# Mutating a nanobody against the TonB C-terminal domain

The target was the C-terminal region of TonB from Sphingomonadaceae.

Target sequence: MSFLGFAIATSLQAATPAAAAMPPMPEDLNEIPIAEFRNKPTYAYRESLKAKKLTKGCEPTRKVNDGEYYFVSVVMLTDGAGGLKRVTPVSIDCPPLEEYVARYFARTGKDNMQPTADGKPAWRRTMLKFYW

Starting nanobody, numbered sequentially rather than by an antibody scheme: QVQLVESGGGLVQPRGSLRLSCAASGFISSIYYMSWYRQAPGKEREMVSTIDTGDGITNYSDSVKGRFTISRDNAKNTVYLHMNSLKPEDTAVYYCNALTPNGEPWGQGTQVTVSS

Modelled complex:
């Protein structure tokens, strides 16, 4: 028994997955389609309180009356089958908030992207908006 | 770039245990999560476990829940897969990967063989 099991086990070496070609990120972010998720992420108020602390020393994206807006966009490279190959925040000169939003979509987008029609990798764009 | 190196694979008897390691190097500050995948001959590669490097939340496939544990040593930038109660069906090449702002790097893989 152990001889047969040993022989079977030693023949199972698989090749390392080849790196998939990644299309270049489009220069005009407005041309990147909006991300669609299998289960749409929801953003809770308690997560917003964590994000607020990360804006110290950052300029808001927009000021309206007494309110300050922060718009943080993320560009995501899907694998075409529901997974992610890249999640990259768009700079607003607020690195802590940018990383927070990127981590949010890396988590909520994991195995949760709508497949592409051709099954190929594609760029998608999404964002979170904060107002305090 | 992030580089990943797996180690700890080998031949083990059924019901035995192994610990796999995945050491990360390079621009490691930006890793969002690290995962273990496996691929057996004639089968598609499947997710085994993942750990979020930000909040430490872990996830497992149904086939390994209760038997495998993923953990992370931040000081060494290393993720572990503790495999207990191993079965012949766990025989596969195990791969580590990570998700980063710049891509999804993969390790070379480590063979785990559970004799029958």
């Amino acid at each position: 028994m152990s001889f047969l099991g040993f022989a079977i086990a030693t023949s199972l070496q698989a090749a390392t997955p080849a790196a998939a070609a990644m299309p270049p990120m489009p220069e005009d972010l407005n041309e990147i389609p909006i991300a669609e998720f299998r289960n749409k992420p929801t953003y809770a108020y308690r997560e917003s309180l964590k994000a607020k602390k990360l804006t110290k020393g950052c300029e808001p994206t927009r000021k309206v009356n007494d309110g300050e807006y922060y718009f943080v966009s993320v560009v995501m490279l899907t694998d075409g089958a529901g997974g992610l190959k890249r999640v990259t925040p768009v700079s607003i000169d607020c690195p802590p908030l940018e990383e927070y939003v990127a981590r949010y979509f890396a988590r909520t987008g994991k195995d949760n992207m709508q497949p592409t029609a051709d099954g190929k990798p594609a760029w998608r764009r999404t964002m979170l908006k904060f107002y305090w | 770039q992030v580089q990943l190196v797996e180690s700890g694979g080998g031949l083990v008897q059924p019901r035995g245990s192994l610990r796999l390691s995945c050491a990360a190097s390079g621009f490691i500050s930006s890793i969002y999560y690290m995962s273990w995948y496996r691929q057996a001959p004639g089968k598609e590669r499947e997710m085994v476990s993942t750990i979020d490097t930000g909040d430490g939340i872990t996830n497992y496939s149904d086939s390994v829940k209760g038997r495998f544990t993923i953990s992370r040593d931040n000081a060494k930038n290393t993720v572990y897969l503790h495999m207990n109660s191993l079965k012949p069906e766990d025989t596969a090449v195990y791969y580590c990967n990570a998700l980063t702002p710049n891509g999804e790097p993969w390790g070379q893989g480590t063979q785990v063989t559970v004799s029958s």

None of these binders was made or tested, so all structures and binding effects are predictions.

## Candidate 1: Y33->F

In the nanobody's CDR1, Y33 rested against target A106 and K110. From what the model said, Y33->F likely diminished binding relative to the starting design, which remained the current lead.

Phenylalanine kept both contacts and added target R107, but the nanobody shifted and its L99 lost touch with target A106. The missing hydroxyl may have helped seat the ring, although no hydrogen bond to the target was seen for it.

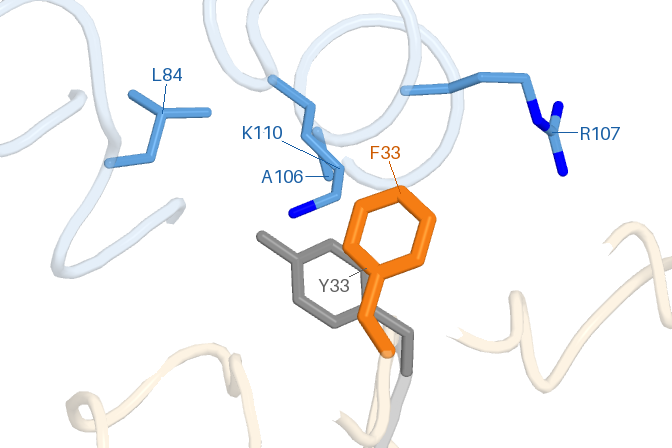
Y33->F near target L84, A106, R107 and K110, with the old side chain gray, the new one orange and target residues blue. Each close-up shows one of several predicted models, with close polar atoms joined by dashes; the text follows the consensus of the predictions, so the two can differ.

## Candidate 2: Y32->H

CDR1's Y32 hydrogen-bonded to the backbone of target V87, lay against V87, A102, R103 and A106, and bonded to R103 through its own backbone. For Y32->H, the model expected binding to fall sharply, and tyrosine stayed.

The variant could not be placed reliably. Histidine is smaller and more polar, so it probably could not both cover the target's helix and reach the neighboring strand.

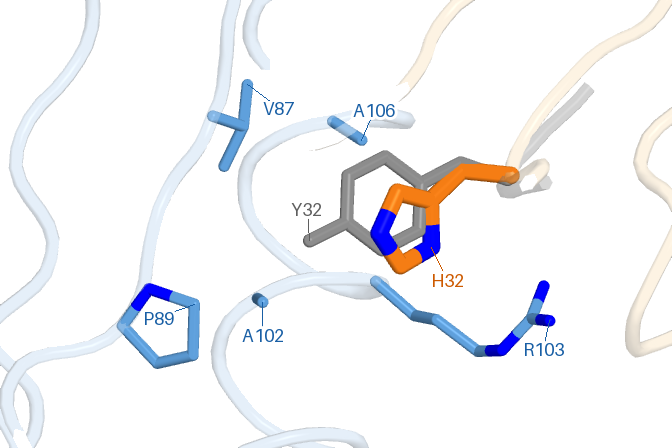
Y32->H laid onto the earlier pose, with target V87, P89, A102, R103 and A106.

## Candidate 3: P101->F

The backbone of P101, in CDR3, hydrogen-bonded to target R86 and T88. P101->F was worth a look, because it severely impaired predicted binding. It was not kept.

No trustworthy complex emerged. Proline restricts backbone motion and may have held the loop ready for those bonds, whereas phenylalanine adds both freedom and bulk.

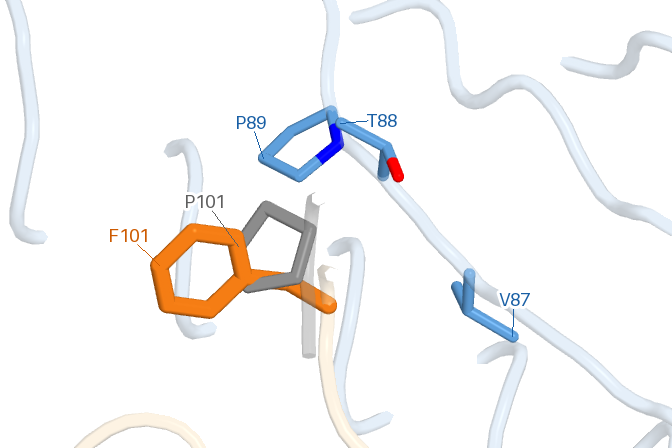
P101->F with target V87, T88 and P89.

## Candidate 4: E104->D

CDR3's E104 engaged target K85 through a backbone-to-backbone hydrogen bond, close packing and a salt bridge. When E104->D was compared with the current lead, its predicted binding was judged far worse, so glutamate remained.

The model found no convincing arrangement. Aspartate keeps the charge but is one carbon shorter, perhaps too short to reach the lysine while the backbones stayed paired.

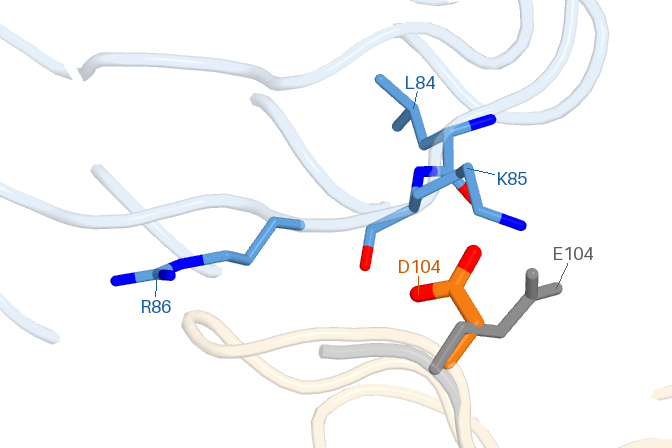
E104->D overlaid on the earlier pose, with target L84, K85 and R86.

## Candidate 5: N102->Q

N102 in CDR3 only grazed target M22 and R86. With N102->Q, the binder's affinity was expected to rise, and this candidate became the current lead.

Glutamine made just a glancing contact with target R86. It carries the same amide on a longer arm, but the contacts did not explain the gain.

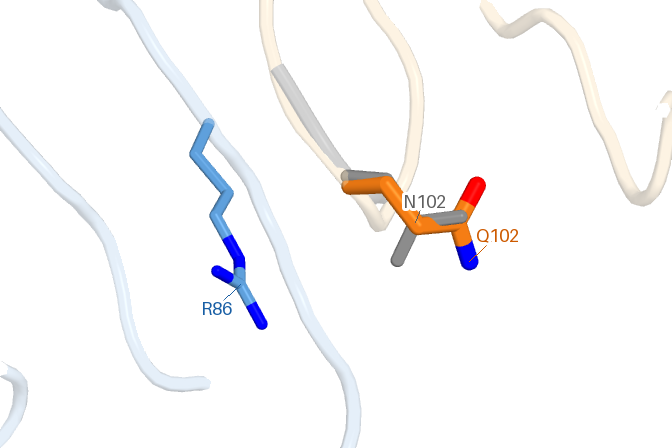
N102->Q beside target R86.

## Candidate 6: Y32->R

Nanobody Y32 still bridged target V87 and the helix bearing A102, R103 and A106. The binder with Y32->R was predicted to underperform the current lead by a wide margin and was dropped.

Its placement was too uncertain to read contacts from. Arginine likely lost the ring's snug fit while bringing positive charge close to target R103 and R107.

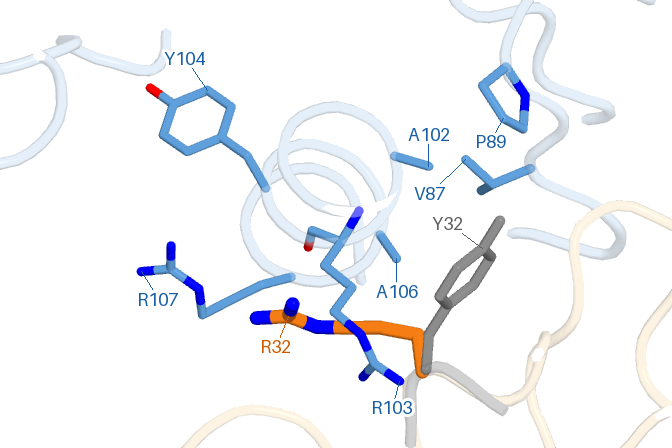
Y32->R laid onto the earlier pose, with target V87, P89, A102, R103, Y104, A106 and R107.

## Candidate 7: Y32->E

Y32->E put an acid in place of the same ring between target V87 and the helix. Going by the model, it likely weakened binding greatly, and the current lead stood.

There was no dependable structure. A negative charge might seem suited to target R103, but with both charges and histidine faring poorly, the site probably depended on tyrosine's shape and hydroxyl.

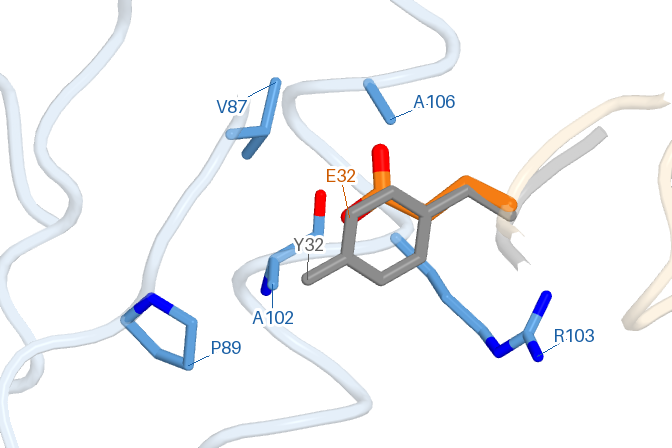
Y32->E overlaid on the earlier pose, with target V87, P89, A102, R103 and A106.

## Candidate 8: P101->F with Q102

P101->F again replaced the proline whose backbone bonded to target R86 and T88, now next to the nanobody's Q102. The model expected binding to fall steeply, so proline was retained.

The binding mode was again unresolved. Changing the neighbor apparently did not relieve the loop's need for proline.

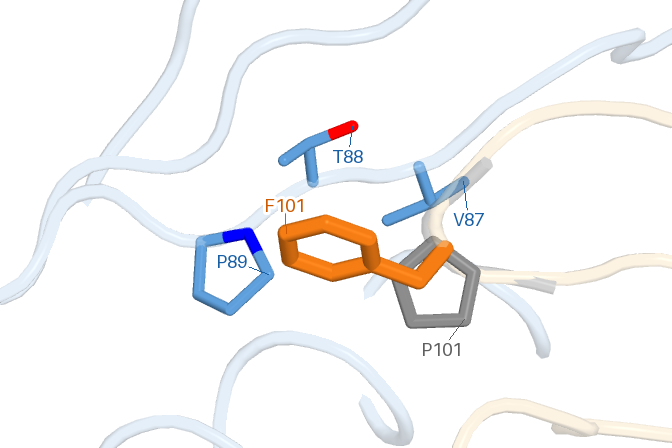
P101->F laid onto the earlier pose, with target V87, T88 and P89.

## Candidate 9: Y33->Q

Y33->Q exchanged the CDR1 ring touching target A106 and K110 for a flexible amide. It deserved attention because it greatly impaired modelled binding, and it was discarded.

The model could not settle on a complex. The setback exceeded that with phenylalanine, suggesting that polarity could not substitute for a flat ring.

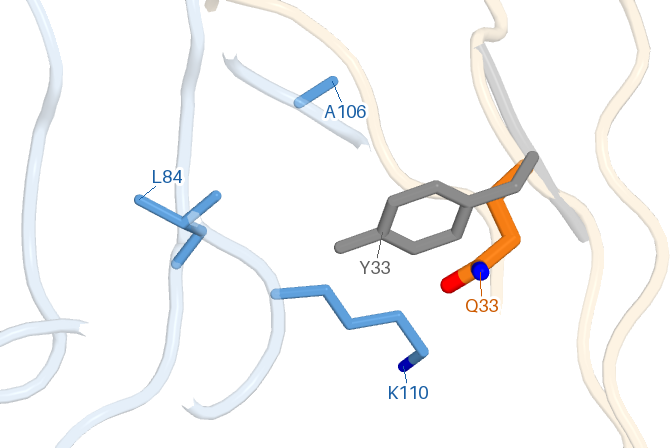
Y33->Q superimposed on the earlier pose, with target L84, A106 and K110.

## Candidate 10: S30->Y

CDR1's S30 hydrogen-bonded to target E99. Set against the current lead, S30->Y was judged better in predicted binding, so Y30 was carried forward alongside Q102.

Tyrosine lay against target E99 instead of hydrogen-bonding to it. Elsewhere, nanobody Y32 lost its backbone bond to target R103, and nanobody L99 lost contact with target A106. The ring's broader surface may have outweighed those losses.

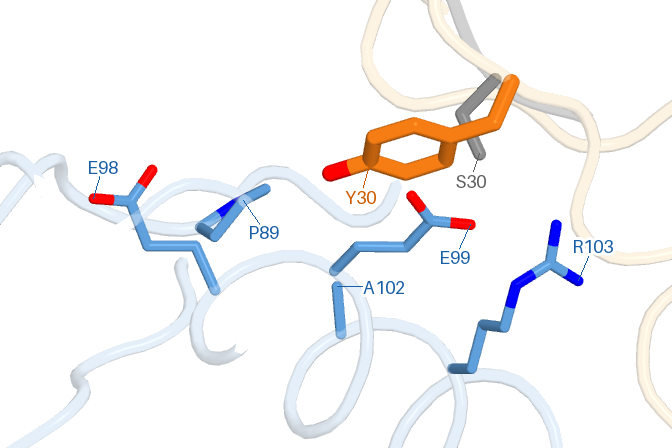
S30->Y, with the old binder laid onto the new pose, near target P89, E98, E99, A102 and R103.

## Candidate 11: P101->F with Y30 and Q102

Nanobody P101 still made its backbone bonds to target R86 and T88. If the binder carried P101->F, its affinity was predicted to drop heavily, which left the current lead unchanged.

This time the contacts were readable: F101 kept those bonds and leaned on target P89, but the nanobody shifted. Accommodating the ring, or losing proline's rigidity, probably cost more than the added contact returned.

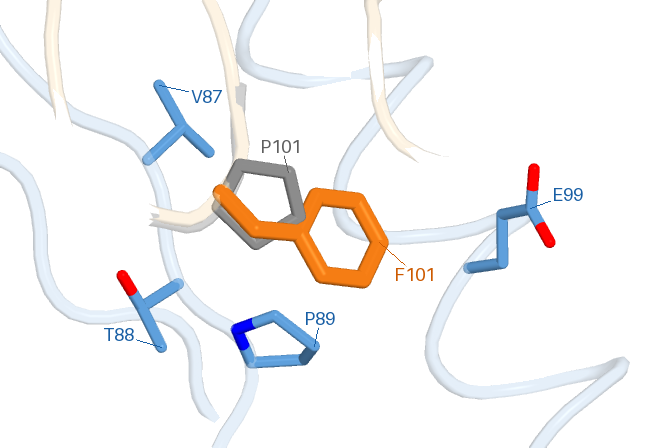
P101->F with target V87, T88, P89 and E99.

## Candidate 12: Y33->L

Y33->L placed a branched hydrophobic side chain where the CDR1 tyrosine met target A106 and K110. This binder fell far short of the current lead in the prediction and was set aside.

No credible placement resulted. Leucine and glutamine both cost more than phenylalanine, so an aromatic face seemed to matter most here, with the hydroxyl adding something further.

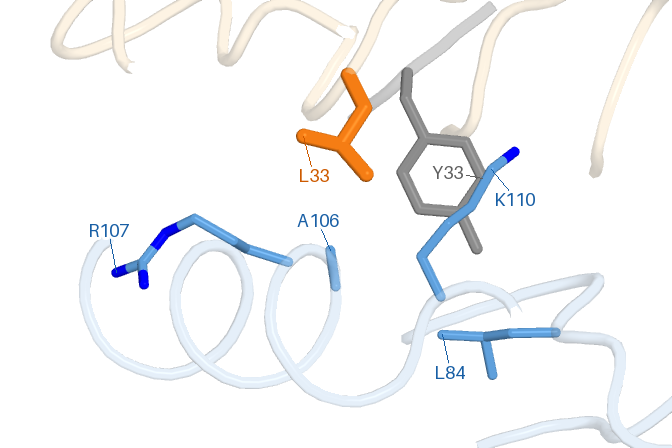
Y33->L with target L84, A106, R107 and K110.

## Candidate 13: D55->E

In CDR2, D55 formed a salt bridge with target R107. According to the model, D55->E likely diminished binding a great deal, so aspartate stayed.

Glutamate lost that bridge and merely brushed target K50. The extra carbon presumably carried the charge out of position.

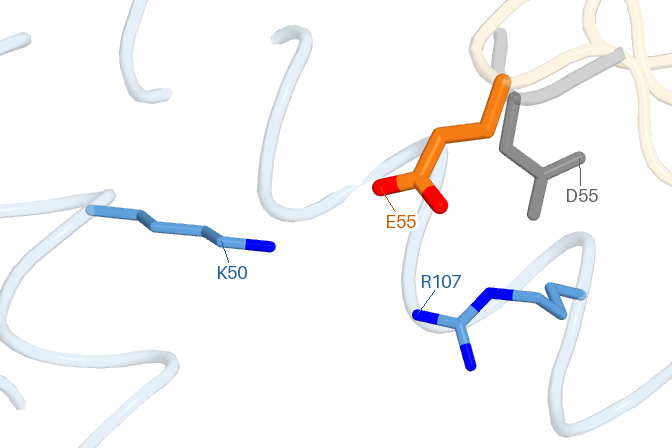
D55->E with target K50 and R107.

## Candidate 14: G103->E

CDR3's G103 had only marginal contact with target K85 and R86. For G103->E, the model expected binding to fall, and glycine was kept.

Glutamate still only skimmed those basic residues and formed no salt bridge, although nanobody Y32 regained its backbone bond to target R103. The contacts did not account for the decline; the loop may have needed glycine's flexibility.

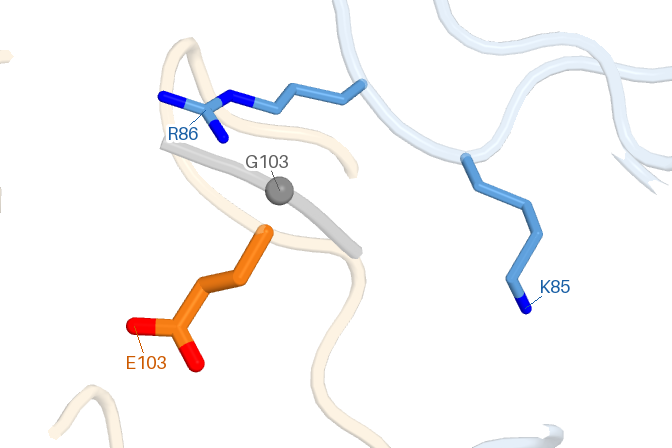
G103->E beside target K85 and R86.

## Candidate 15: D52->E

D52 was CDR2's other salt-bridge partner for target R107. D52->E merited a look because it sharply reduced computed binding. It was not adopted.

The variant's position on the target was uncertain. As at nanobody position 55, the bridge probably required aspartate's short reach.

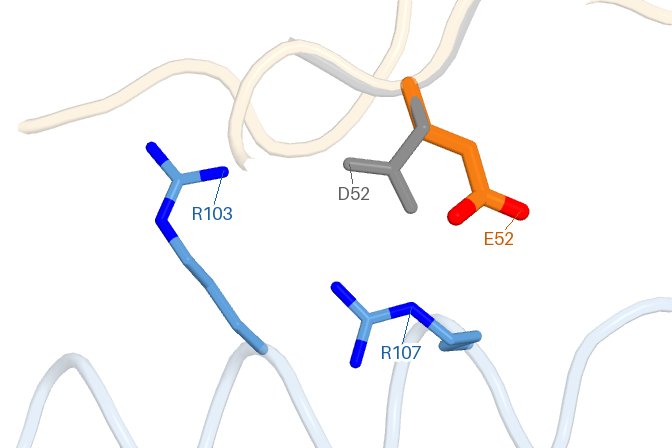
D52->E laid onto the earlier pose, with target R103 and R107.

## Candidate 16: T100->R

T100 in CDR3 lightly touched target R86 and V87. Weighed against the current lead, T100->R was judged far worse in predicted binding, and threonine remained.

Arginine made the same faint contacts, leaving the loss unexplained. Repulsion from this basic surface or a disturbed loop shape could have contributed.

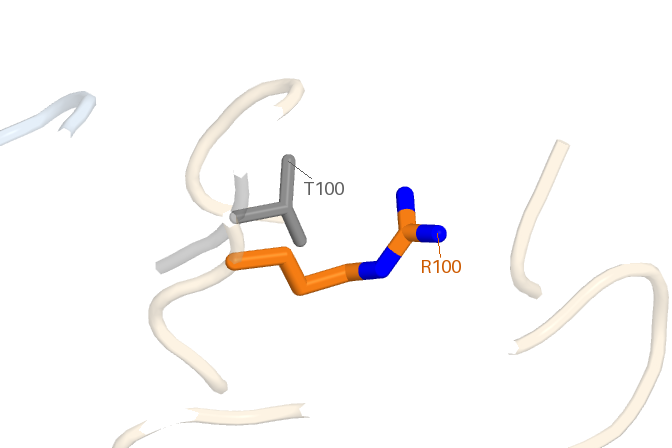
T100->R, with no target residue close enough to be drawn.

## The resulting design

Candidate 10, carrying S30->Y and N102->Q, was the best overall. It was predicted to bind far better than the starting nanobody, and its interface was modelled with confidence.

Final sequence: QVQLVESGGGLVQPRGSLRLSCAASGFISYIYYMSWYRQAPGKEREMVSTIDTGDGITNYSDSVKGRFTISRDNAKNTVYLHMNSLKPEDTAVYYCNALTPQGEPWGQGTQVTVSS

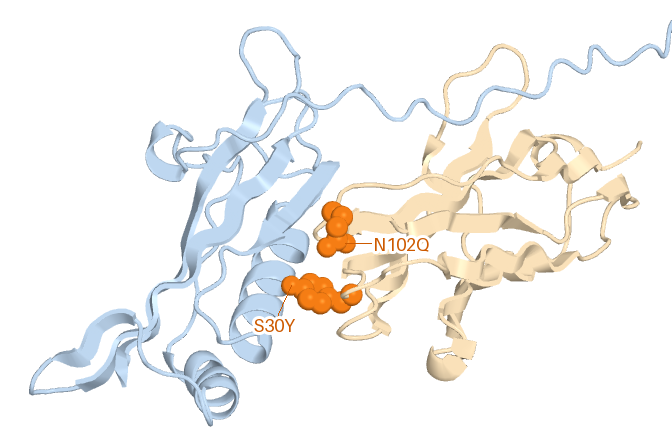
The whole final complex, with the target pale blue, the binder pale orange and the side chains changed by S30->Y and N102->Q as orange spheres.

## What this target wants from a binder

The predictions favored tyrosines in CDR1 along the target's helix: Y30 against target E99, Y33 against A106 and K110, and Y32 spanning from the helix to the backbone of V87. Every replacement tried at nanobody positions 32 and 33 lowered predicted binding.

They also favored acids of a particular length opposite the target's basic residues. Nanobody D52 and D55 paired with target R107, and nanobody E104 with target K85. Swapping aspartate and glutamate was very costly in the model at each site.

In CDR3, the preference was for P101, whose backbone bonded to target R86 and T88, with T100, Q102 and G103 around it despite their sparse contacts. Nanobody I31 and T53 bonded to target R103, nanobody T50 met target K110, and nanobody L99 met target L84 and K85, but these positions were never varied.

The predictions argued against phenylalanine at nanobody position 101, arginine at 32 or 100, and adding an acid simply because a basic target residue lay nearby. Both predicted gains came from larger, uncharged side chains at lightly engaged positions, with the central residues left in place.